Side-chain substitutions in a nanobody against an archaeal PEP-utilising enzyme mobile domain

The target, an archaeal PEP-utilising enzyme mobile domain-containing protein: MSSWWPAELRRVGVGLITLRLSAEGELRVVKSIQDVIKLWKEGPDGKIVLVEDAGTTTLAPVLPKLAGVVCTSGALGSHLAIVTRELQIPALMGTKLETSESLDRKRVAIQPDEGAGGVLLLSE

The starting binder, a 116-residue nanobody: EVQLVESGGGLVQPGRSLTLSCAASGFEFPDYSMGWYRQAPGKQRELVAAIIFERTVYADSVKGRFTISRDNAKNSIYLQMNSLRPEDTALYYCAAFYHASGKEYWGQGTQVTVSS

The two are predicted to dock like this:
């Protein structure tokens, strides 16, 4: 980051992005169907969901309303990557997180980098 | 080729207003964070205002007097400067920043001089 630019966004992950499209929103960690139900009740519109399982189907009820998905496993051919691409929602697949901080309910962005690369940015 | 072209600077009396414009080309404008910076003689360049994704940021010295805005259809940002003071005298630069890559672009600047 240039010293003149506000240090309000920090890279906290790198992965493979399914679409060359940026997204920003509140991140919600989803580990179970109970987390999906909670997200649905609280309002999934514009949220970015973090999941571990690239094959998961539990996001189906909320997926069309999400701004983006971050997945710590899988690749661009994974189930989650295919369905998010069909919905025109960017997904960051195979994401290597660069922080041990909890990202739940933090404001984040997904942004394309060179090639098929993409980054997860944390707003502080 | 990336270009950022500022305009709208000039000499004005204290208490008056100016609008600066910056026209951008050569990049995917909506994906970049955009901002205005200024540098007065003998001072370090400082942030004036920026649009970072959906948020706006202002230097404390300009809050309530300056407003940054963005028109993606015209690939432009603007700085409305009201209640100008002599200490606002500076060369004003338009800047663009892509967070993923760290790429940054700068205009050549437009001079604002506030004097009686």
């Amino acid at each position: 980051m240039s010293s003149w630019w506000p240090a309000e966004l920090r890279r906290v992950g790198v992965g493979l992005i399914t679409l060359r499209l940026s997204a920003e929103g509140e991140l919600r960690v989803v580990k179970s169907i109970q987390d999906v139900i909670k997200l649905w009740k609280e309002g999934p519109d514009g949220k970015i969901v973090l999941v571990e399982d690239a094959g998961t189907t539990t996001l189906a009820p909320v997926l069309p309303k999400l701004a983006g998905v971050v997945c710590t496993s899988g690749a661009l051919g994974s189930h989650l990557a295919i369905v998010t691409r069909e919905l025109q929602i960017p997904a960051l697949m195979g994401t290597k997180l660069e922080t041990s901080e909890s990202l739940d309910r933090k404001r984040v962005a997904i942004q394309p980098d060179e090639g098929a690369g993409g980054v997860l940015l944390l707003s502080e | 080729e990336v270009q950022l072209v500022e305009s709208g600077g000039g000499l004005v009396q204290p208490g008056r207003s100016l609008t600066l414009s910056c026209a951008a080309s050569g990049f995917e404008f909506p994906d970049y964070s955009m901002g205005w910076y200024r540098q007065a003689p003998g001072k370090q360049r400082e942030l004036v205002a920026a649009i970072i994704f959906e948020r706006t940021v202002y230097a404390d010295s300009v809050k309530g007097r300056f407003t940054i805005s963005r028109d993606n259809a015209k690939n432009s940002i603007y700085l409305q400067m009201n209640s100008l003071r002599p200490e606002d005298t500076a060369l004003y630069y338009c800047a663009a920043f892509y967070h993923a890559s760290g790429k940054e672009y700068w205009g050549q600047g437009t001079q604002v001089t506030v004097s009686s």

The site includes a target loop carrying W4, W5, P6 and A7, another carrying R20, L21 and S22, and strand residues such as L9, E24, A109, Q111 and P112. Numbering runs sequentially along each chain and follows no antibody scheme. All structures and binding effects here are a model's computed guesses, and none is measured. Each mutant is made from the parent sequence, meaning the best design so far.

What is the binding outcome of E54->L + R55->Y? A predicted reduction. In the parent's CDR2, E54 sits near the like-charged target E24, while R55 forms a salt bridge with target E8 and a hydrogen bond to target S123. Losing the arginine's bonds may outweigh any relief from repulsion, but the mutant has no reliable modelled pose and the two effects cannot be separated. Neither substitution is kept.

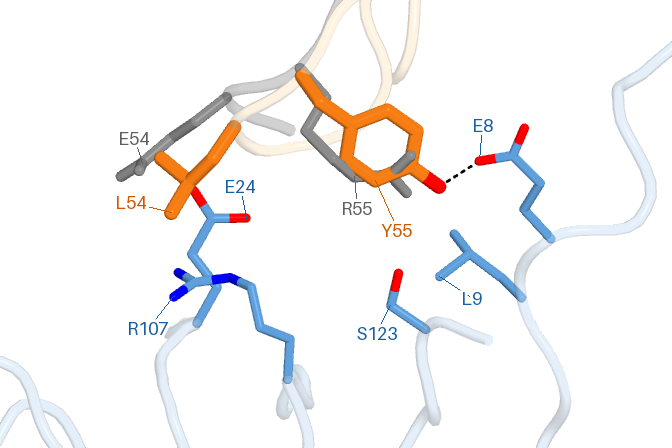
Binder E54->L + R55->Y near target E8, E24 and S123, with old side chains gray, new ones orange and target residues blue. These views use one predicted model apiece and draw its polar contacts as dashes; the text counts only contacts that most of the models share.

Does F53->N weaken binding? Yes, the prediction is far worse. Binder F53, in CDR2, rests against target L9, E24 and A109. Asparagine is small and polar and probably cannot cover this partly nonpolar patch as a phenyl ring does. The mutant cannot be placed with confidence, and F53 stays.

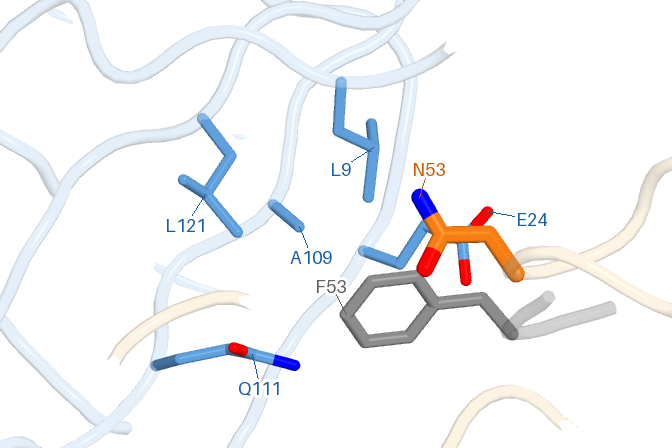
Binder F53->N beside target L9, E24 and A109.

Would the R55->G + H99->T mutant bind better or worse than the parent sequence? Far worse, as modelled. Glycine removes the side chain that reaches target E8 and S123. Binder H99, in CDR3, lies against target W5 and L9 and hydrogen-bonds through its backbone to target Q111; threonine could keep that bond but has no ring to offer. No dependable complex emerges, either change could be responsible, and both are dropped.

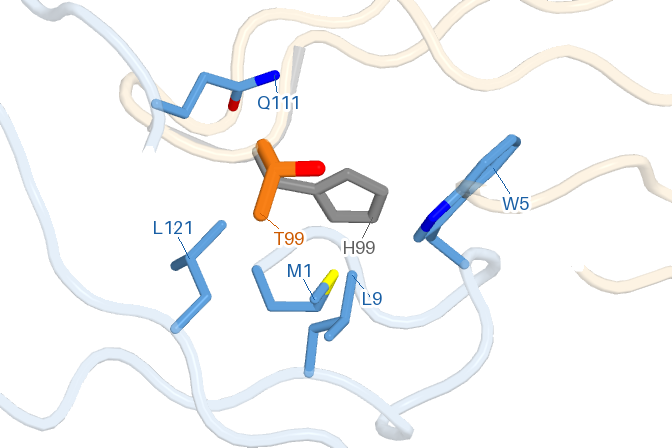
Binder H99->T, laid onto the parent's pose, with target W5, L9 and Q111.

Would V57->F help or hurt the interaction? It is predicted to help. Binder V57, in CDR2, only grazes target E8, whereas phenylalanine lies against target P6 and A7. Aromatic rings pair well with proline, and the longer reach plausibly buries more of this loop. Elsewhere, binder D31 gains a hydrogen bond to target S22 and binder A50 meets target P6, although binder A100 leaves target V119. F57 joins the parent sequence.

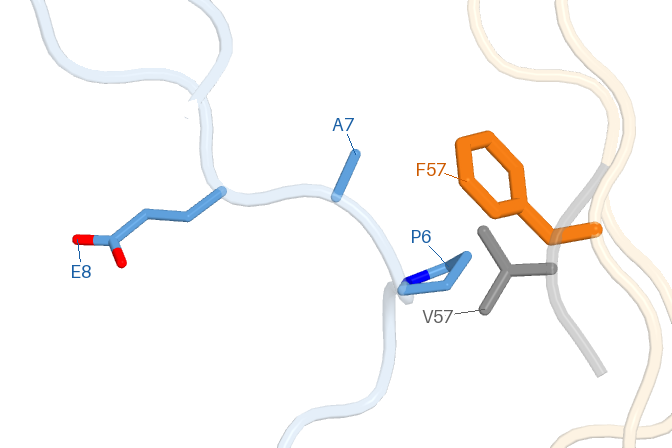
Binder V57->F with target P6, A7 and E8.

What does F53->R do to binding? It lowers the predicted strength. Arginine keeps the contact with target L9 and forms a salt bridge with target E24, but loses the ring's packing against target E24 and A109. Nearby contacts also rearrange, with binder I52 moving from target W5 and A7 to E8 and L9. A charge pair seems a poor trade for the fit of the ring, so the parent is unchanged.

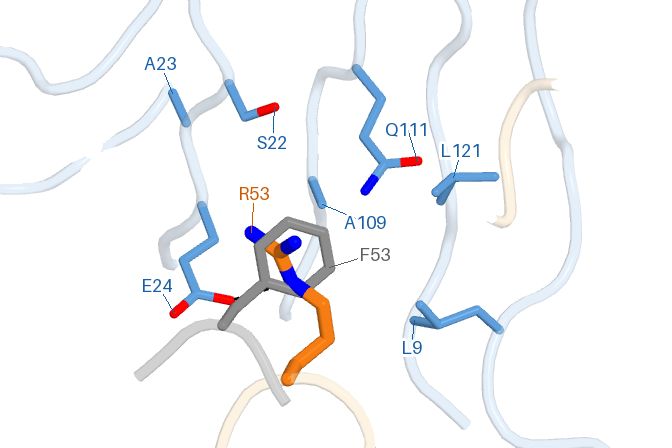
Binder F53->R among target L9, E24 and A109.

Does Y98->F weaken binding? Yes, it is expected to. Binder Y98, in CDR3, touches target Q111 and P112 and hydrogen-bonds to the backbone of P112. Phenylalanine lacks only the hydroxyl, yet retains just the Q111 contact. Other contacts shift too, but the simplest reading is that the hydroxyl anchors this part of the loop. Tyrosine is retained.

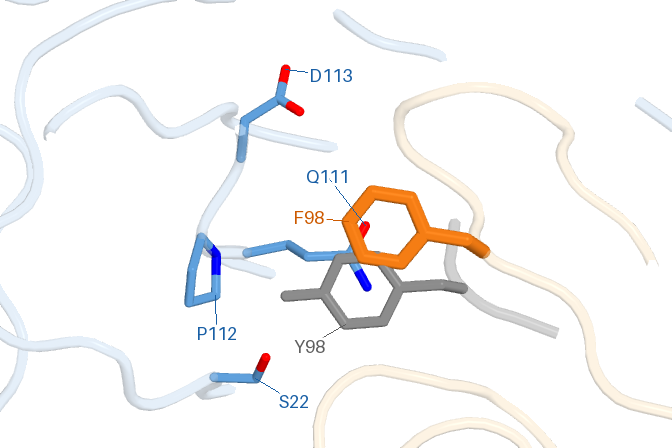
Binder Y98->F next to target Q111 and P112.

Would F53->I + A96->Y bind better or worse than the parent sequence? Worse, by prediction. Isoleucine contacts target S22 and Q111 in place of L9, E24 and A109. In CDR3, binder A96 only brushes target W5, and the much larger tyrosine finds no consistent partner. The binder shifts as a whole, and its Y37 and A50 lose their packing on target W5. Either substitution might drive that movement, and neither is carried forward.

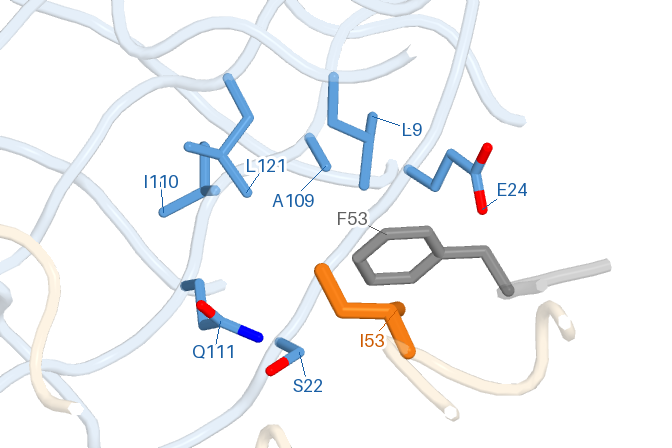
Binder F53->I with target L9, S22, E24, A109 and Q111.

Would E54->T + F97->L help or hurt? Help, according to the model. Threonine keeps the backbone hydrogen bond that position 54 now makes to target E24 and adds another to the same residue. Putting a neutral hydroxyl beside a carboxylate, in place of a second negative charge, is chemically sensible. In CDR3, leucine sits against target W5 as phenylalanine does. This mutant alone cannot divide the credit, and both substitutions enter the parent sequence.

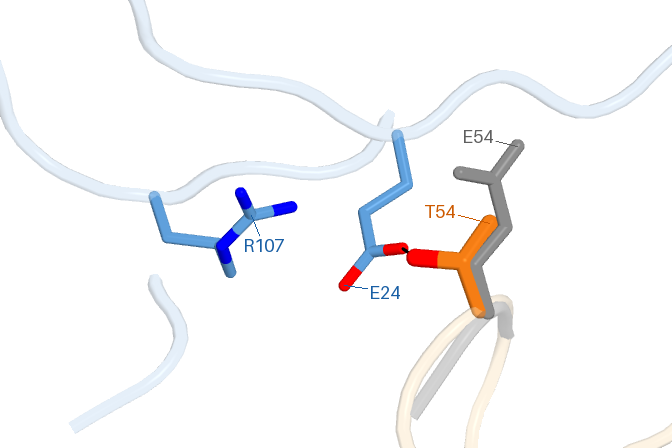
Binder E54->T near target E24 and R107.

What is the binding outcome of Y98->H? A computed reduction. Histidine still touches target Q111 but misses the hydrogen bond to the backbone of target P112. It can donate such bonds, though its shorter side chain probably cannot reach this one. Phenylalanine loses the same bond, which strengthens the case for the tyrosine hydroxyl. Y98 stays.

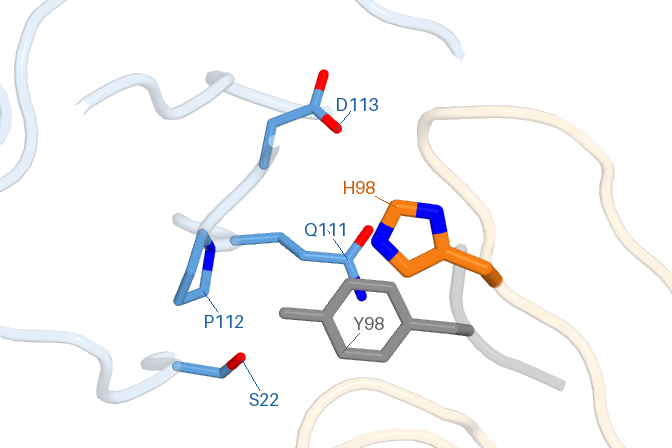
Binder Y98->H beside target Q111 and P112.

Does F53->K weaken binding? Yes, predicted binding falls sharply. The ring that covers target L9, E24 and A109 gives way to a flexible, charged chain, and the model finds no trustworthy placement. Lysine could in principle pair with target E24, but as with arginine, opposite charge appears not to replace aromatic packing. The substitution is discarded.

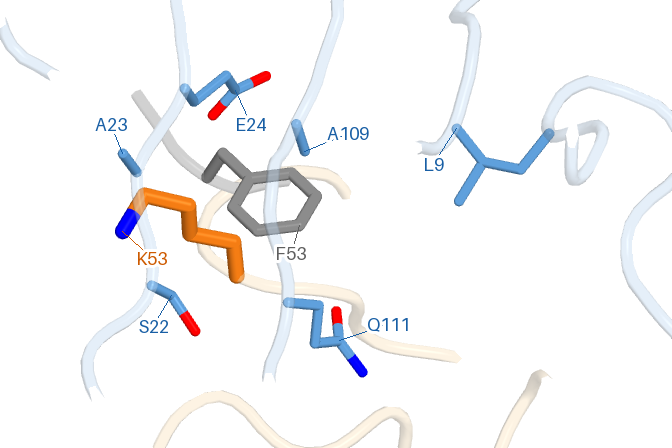
Binder F53->K with target L9, E24 and A109.

Would the T54->E mutant bind better or worse than the parent sequence? Much worse, in the prediction. This reversion removes the hydroxyl that can bond to target E24 and restores a negative charge beside it, leaving no convincing pose. Because binder L97 remains, the comparison isolates position 54: threonine matters in this background, probably through both hydrogen bonding and the absence of repulsion. T54 is kept.

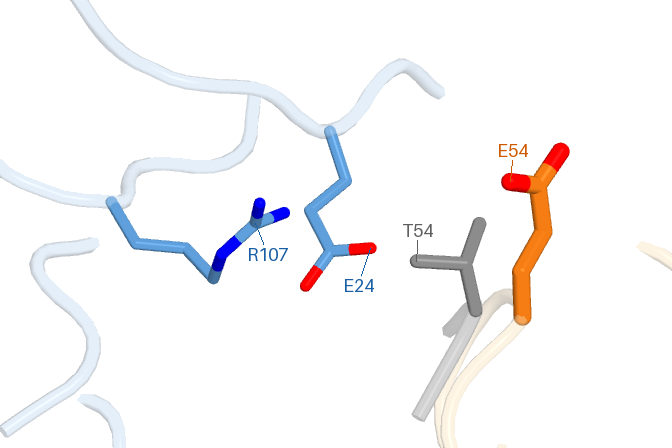
Binder T54->E, laid onto the parent's pose, with target E24 and R107.

Would M34->F + A96->S help or hurt the interaction? It is predicted to hurt greatly. Binder M34 in CDR1 and A96 in CDR3 make only glancing contact with target W5, so their contacts do not explain why the mutant lacks a reliable pose. These positions often face into a nanobody's fold, where extra bulk or polarity might disturb the loops. Both substitutions are dropped.

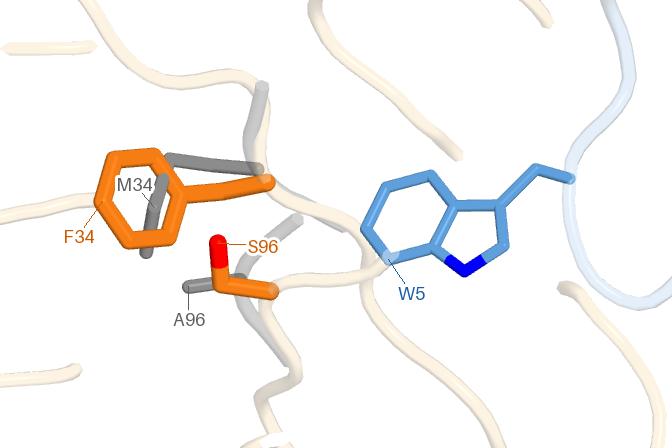
Binder M34->F + A96->S, laid onto the parent's pose, with target W5.

What does F57->I do to binding? It reduces it in the model. Phenylalanine spans target P6 and A7, while isoleucine reaches only P6. With valine also less favored here, nonpolar character alone seems insufficient, and the broad ring probably suits this loop better than a branched chain. F57 remains.

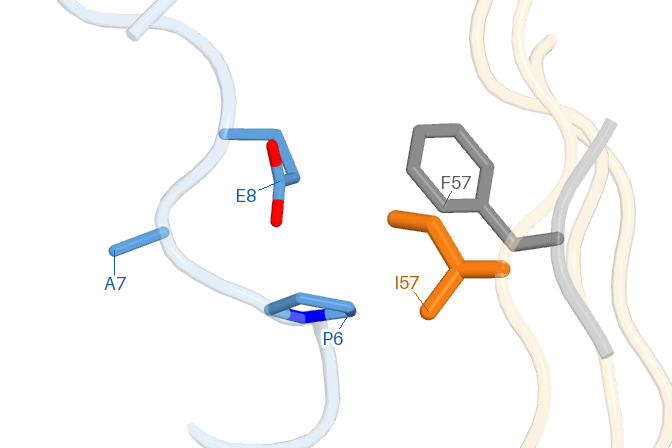
Binder F57->I alongside target P6, A7 and E8.

Does S33->T + R55->K weaken binding? Yes, by a large predicted margin, although both changes are conservative. In CDR1, threonine presses against target W5, which serine scarcely touches in this parent. Lysine forms a salt bridge with target E8 in place of arginine's hydrogen bond to target S123. Meanwhile binder T54 loses its hydrogen bonds to target E24, and binder I52 comes off target W5. These indirect losses may explain the drop, but cannot be assigned to either substitution. The parent stands.

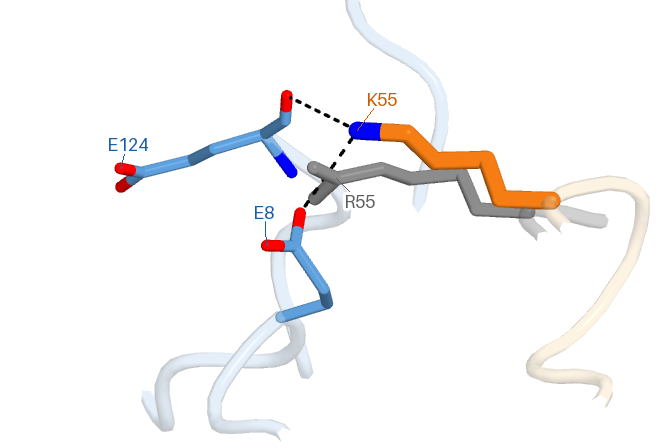
Binder R55->K, with the parent laid onto the mutant's pose, near target E8 and E124.

Would S33->I bind better or worse than the parent sequence? Far worse, as computed. The small binder S33 sits just at the edge of target W5, and with isoleucine there the complex cannot be modelled confidently. A bulky, branched side chain may crowd the tryptophan, an idea that also fits the mutant containing threonine here. Serine stays.

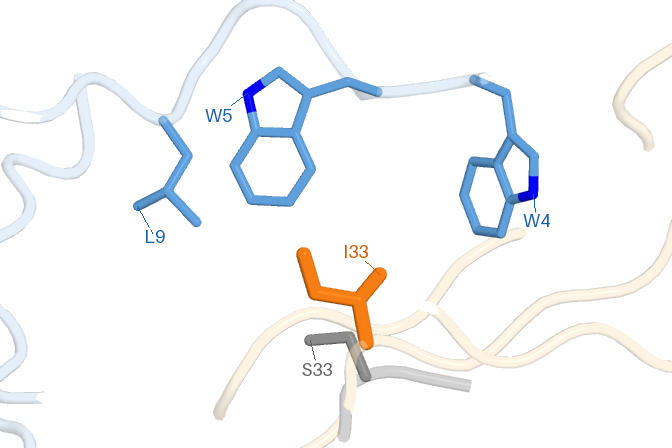
Binder S33->I with target W4, W5 and L9.

Would D31->L help or hurt? It helps predicted binding. Binder D31, in CDR1, hydrogen-bonds to the side chain and backbone of target S22. Leucine gives up those bonds and settles against target L21, while the backbone hydrogen bond to target Q111 survives. Binder E28 also gains a salt bridge with target R20, and binder F53 gains contact with target S22. Nonpolar packing and these neighboring gains plausibly outweigh polar bonds for which water competes. L31 joins the parent sequence.

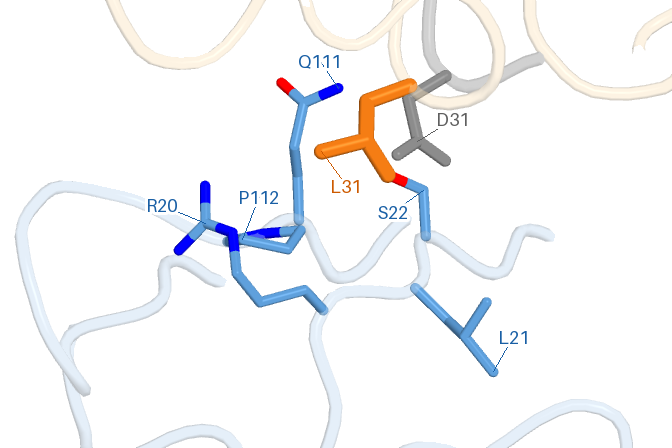
Binder D31->L near target R20, L21, S22 and Q111.

What is the binding outcome of H99->W + A100->Q? A large predicted reduction. Both CDR3 residues hydrogen-bond through their backbones to target Q111, with H99 also resting on target L9 and A100 on Q111 itself. Larger side chains may keep that backbone from approaching closely, but the mutant gives no secure pose in which to check, and neither change is tested alone. Both are rejected.

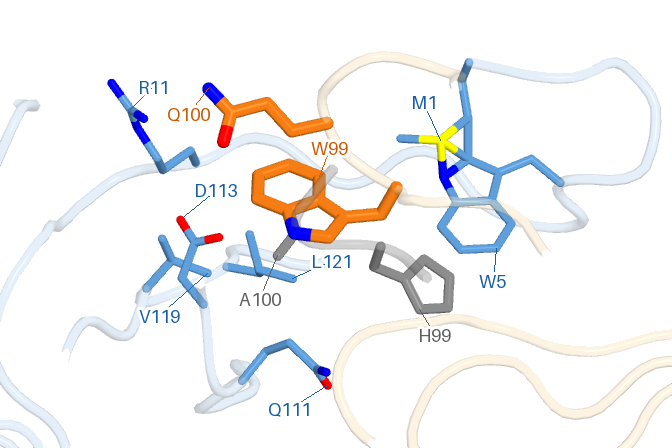
Binder H99->W + A100->Q with target W5, Q111, D113 and V119.

The best design overall carries D31->L + E54->T + V57->F + F97->L. It has a confidently modelled interface and is predicted to bind far better than the starting nanobody.

Its sequence: EVQLVESGGGLVQPGRSLTLSCAASGFEFPLYSMGWYRQAPGKQRELVAAIIFTRTFYADSVKGRFTISRDNAKNSIYLQMNSLRPEDTALYYCAALYHASGKEYWGQGTQVTVSS

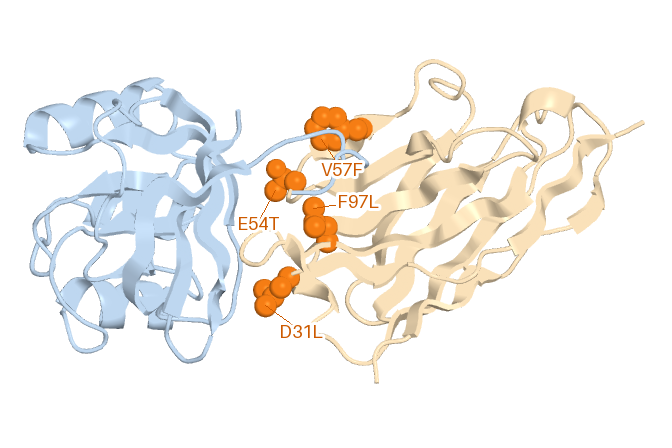
The whole final complex, with the target pale blue, the binder pale orange and side chains that differ from the start as orange spheres.

What does this target want from a binder? The predictions favor broad, largely nonpolar cover for the target loop from W4 to A7, supplied by binder Y37, R45, L47 and W106 in the framework and A50, I52, F57, A95 and L97 in the CDRs. Phenylalanine is the preferred residue among those tried at binder position 57, against target P6, and at position 53, over target L9, E24 and A109. At binder position 31, leucine against target L21 is favored over aspartate.

Among polar contacts, the predictions favor a neutral hydrogen-bonding threonine at binder position 54 facing target E24, and a tyrosine at 98 reaching the backbone of target P112. The best design also preserves the backbone bonds from binder positions 31, 99 and 100 to target Q111.

They disfavor a negative charge at binder position 54, polar or charged replacements for F53, and branched bulk at 33. Binder M34, R55, A96, H99 and A100 are sensibly left alone too, though the evidence for those comes only from paired substitutions.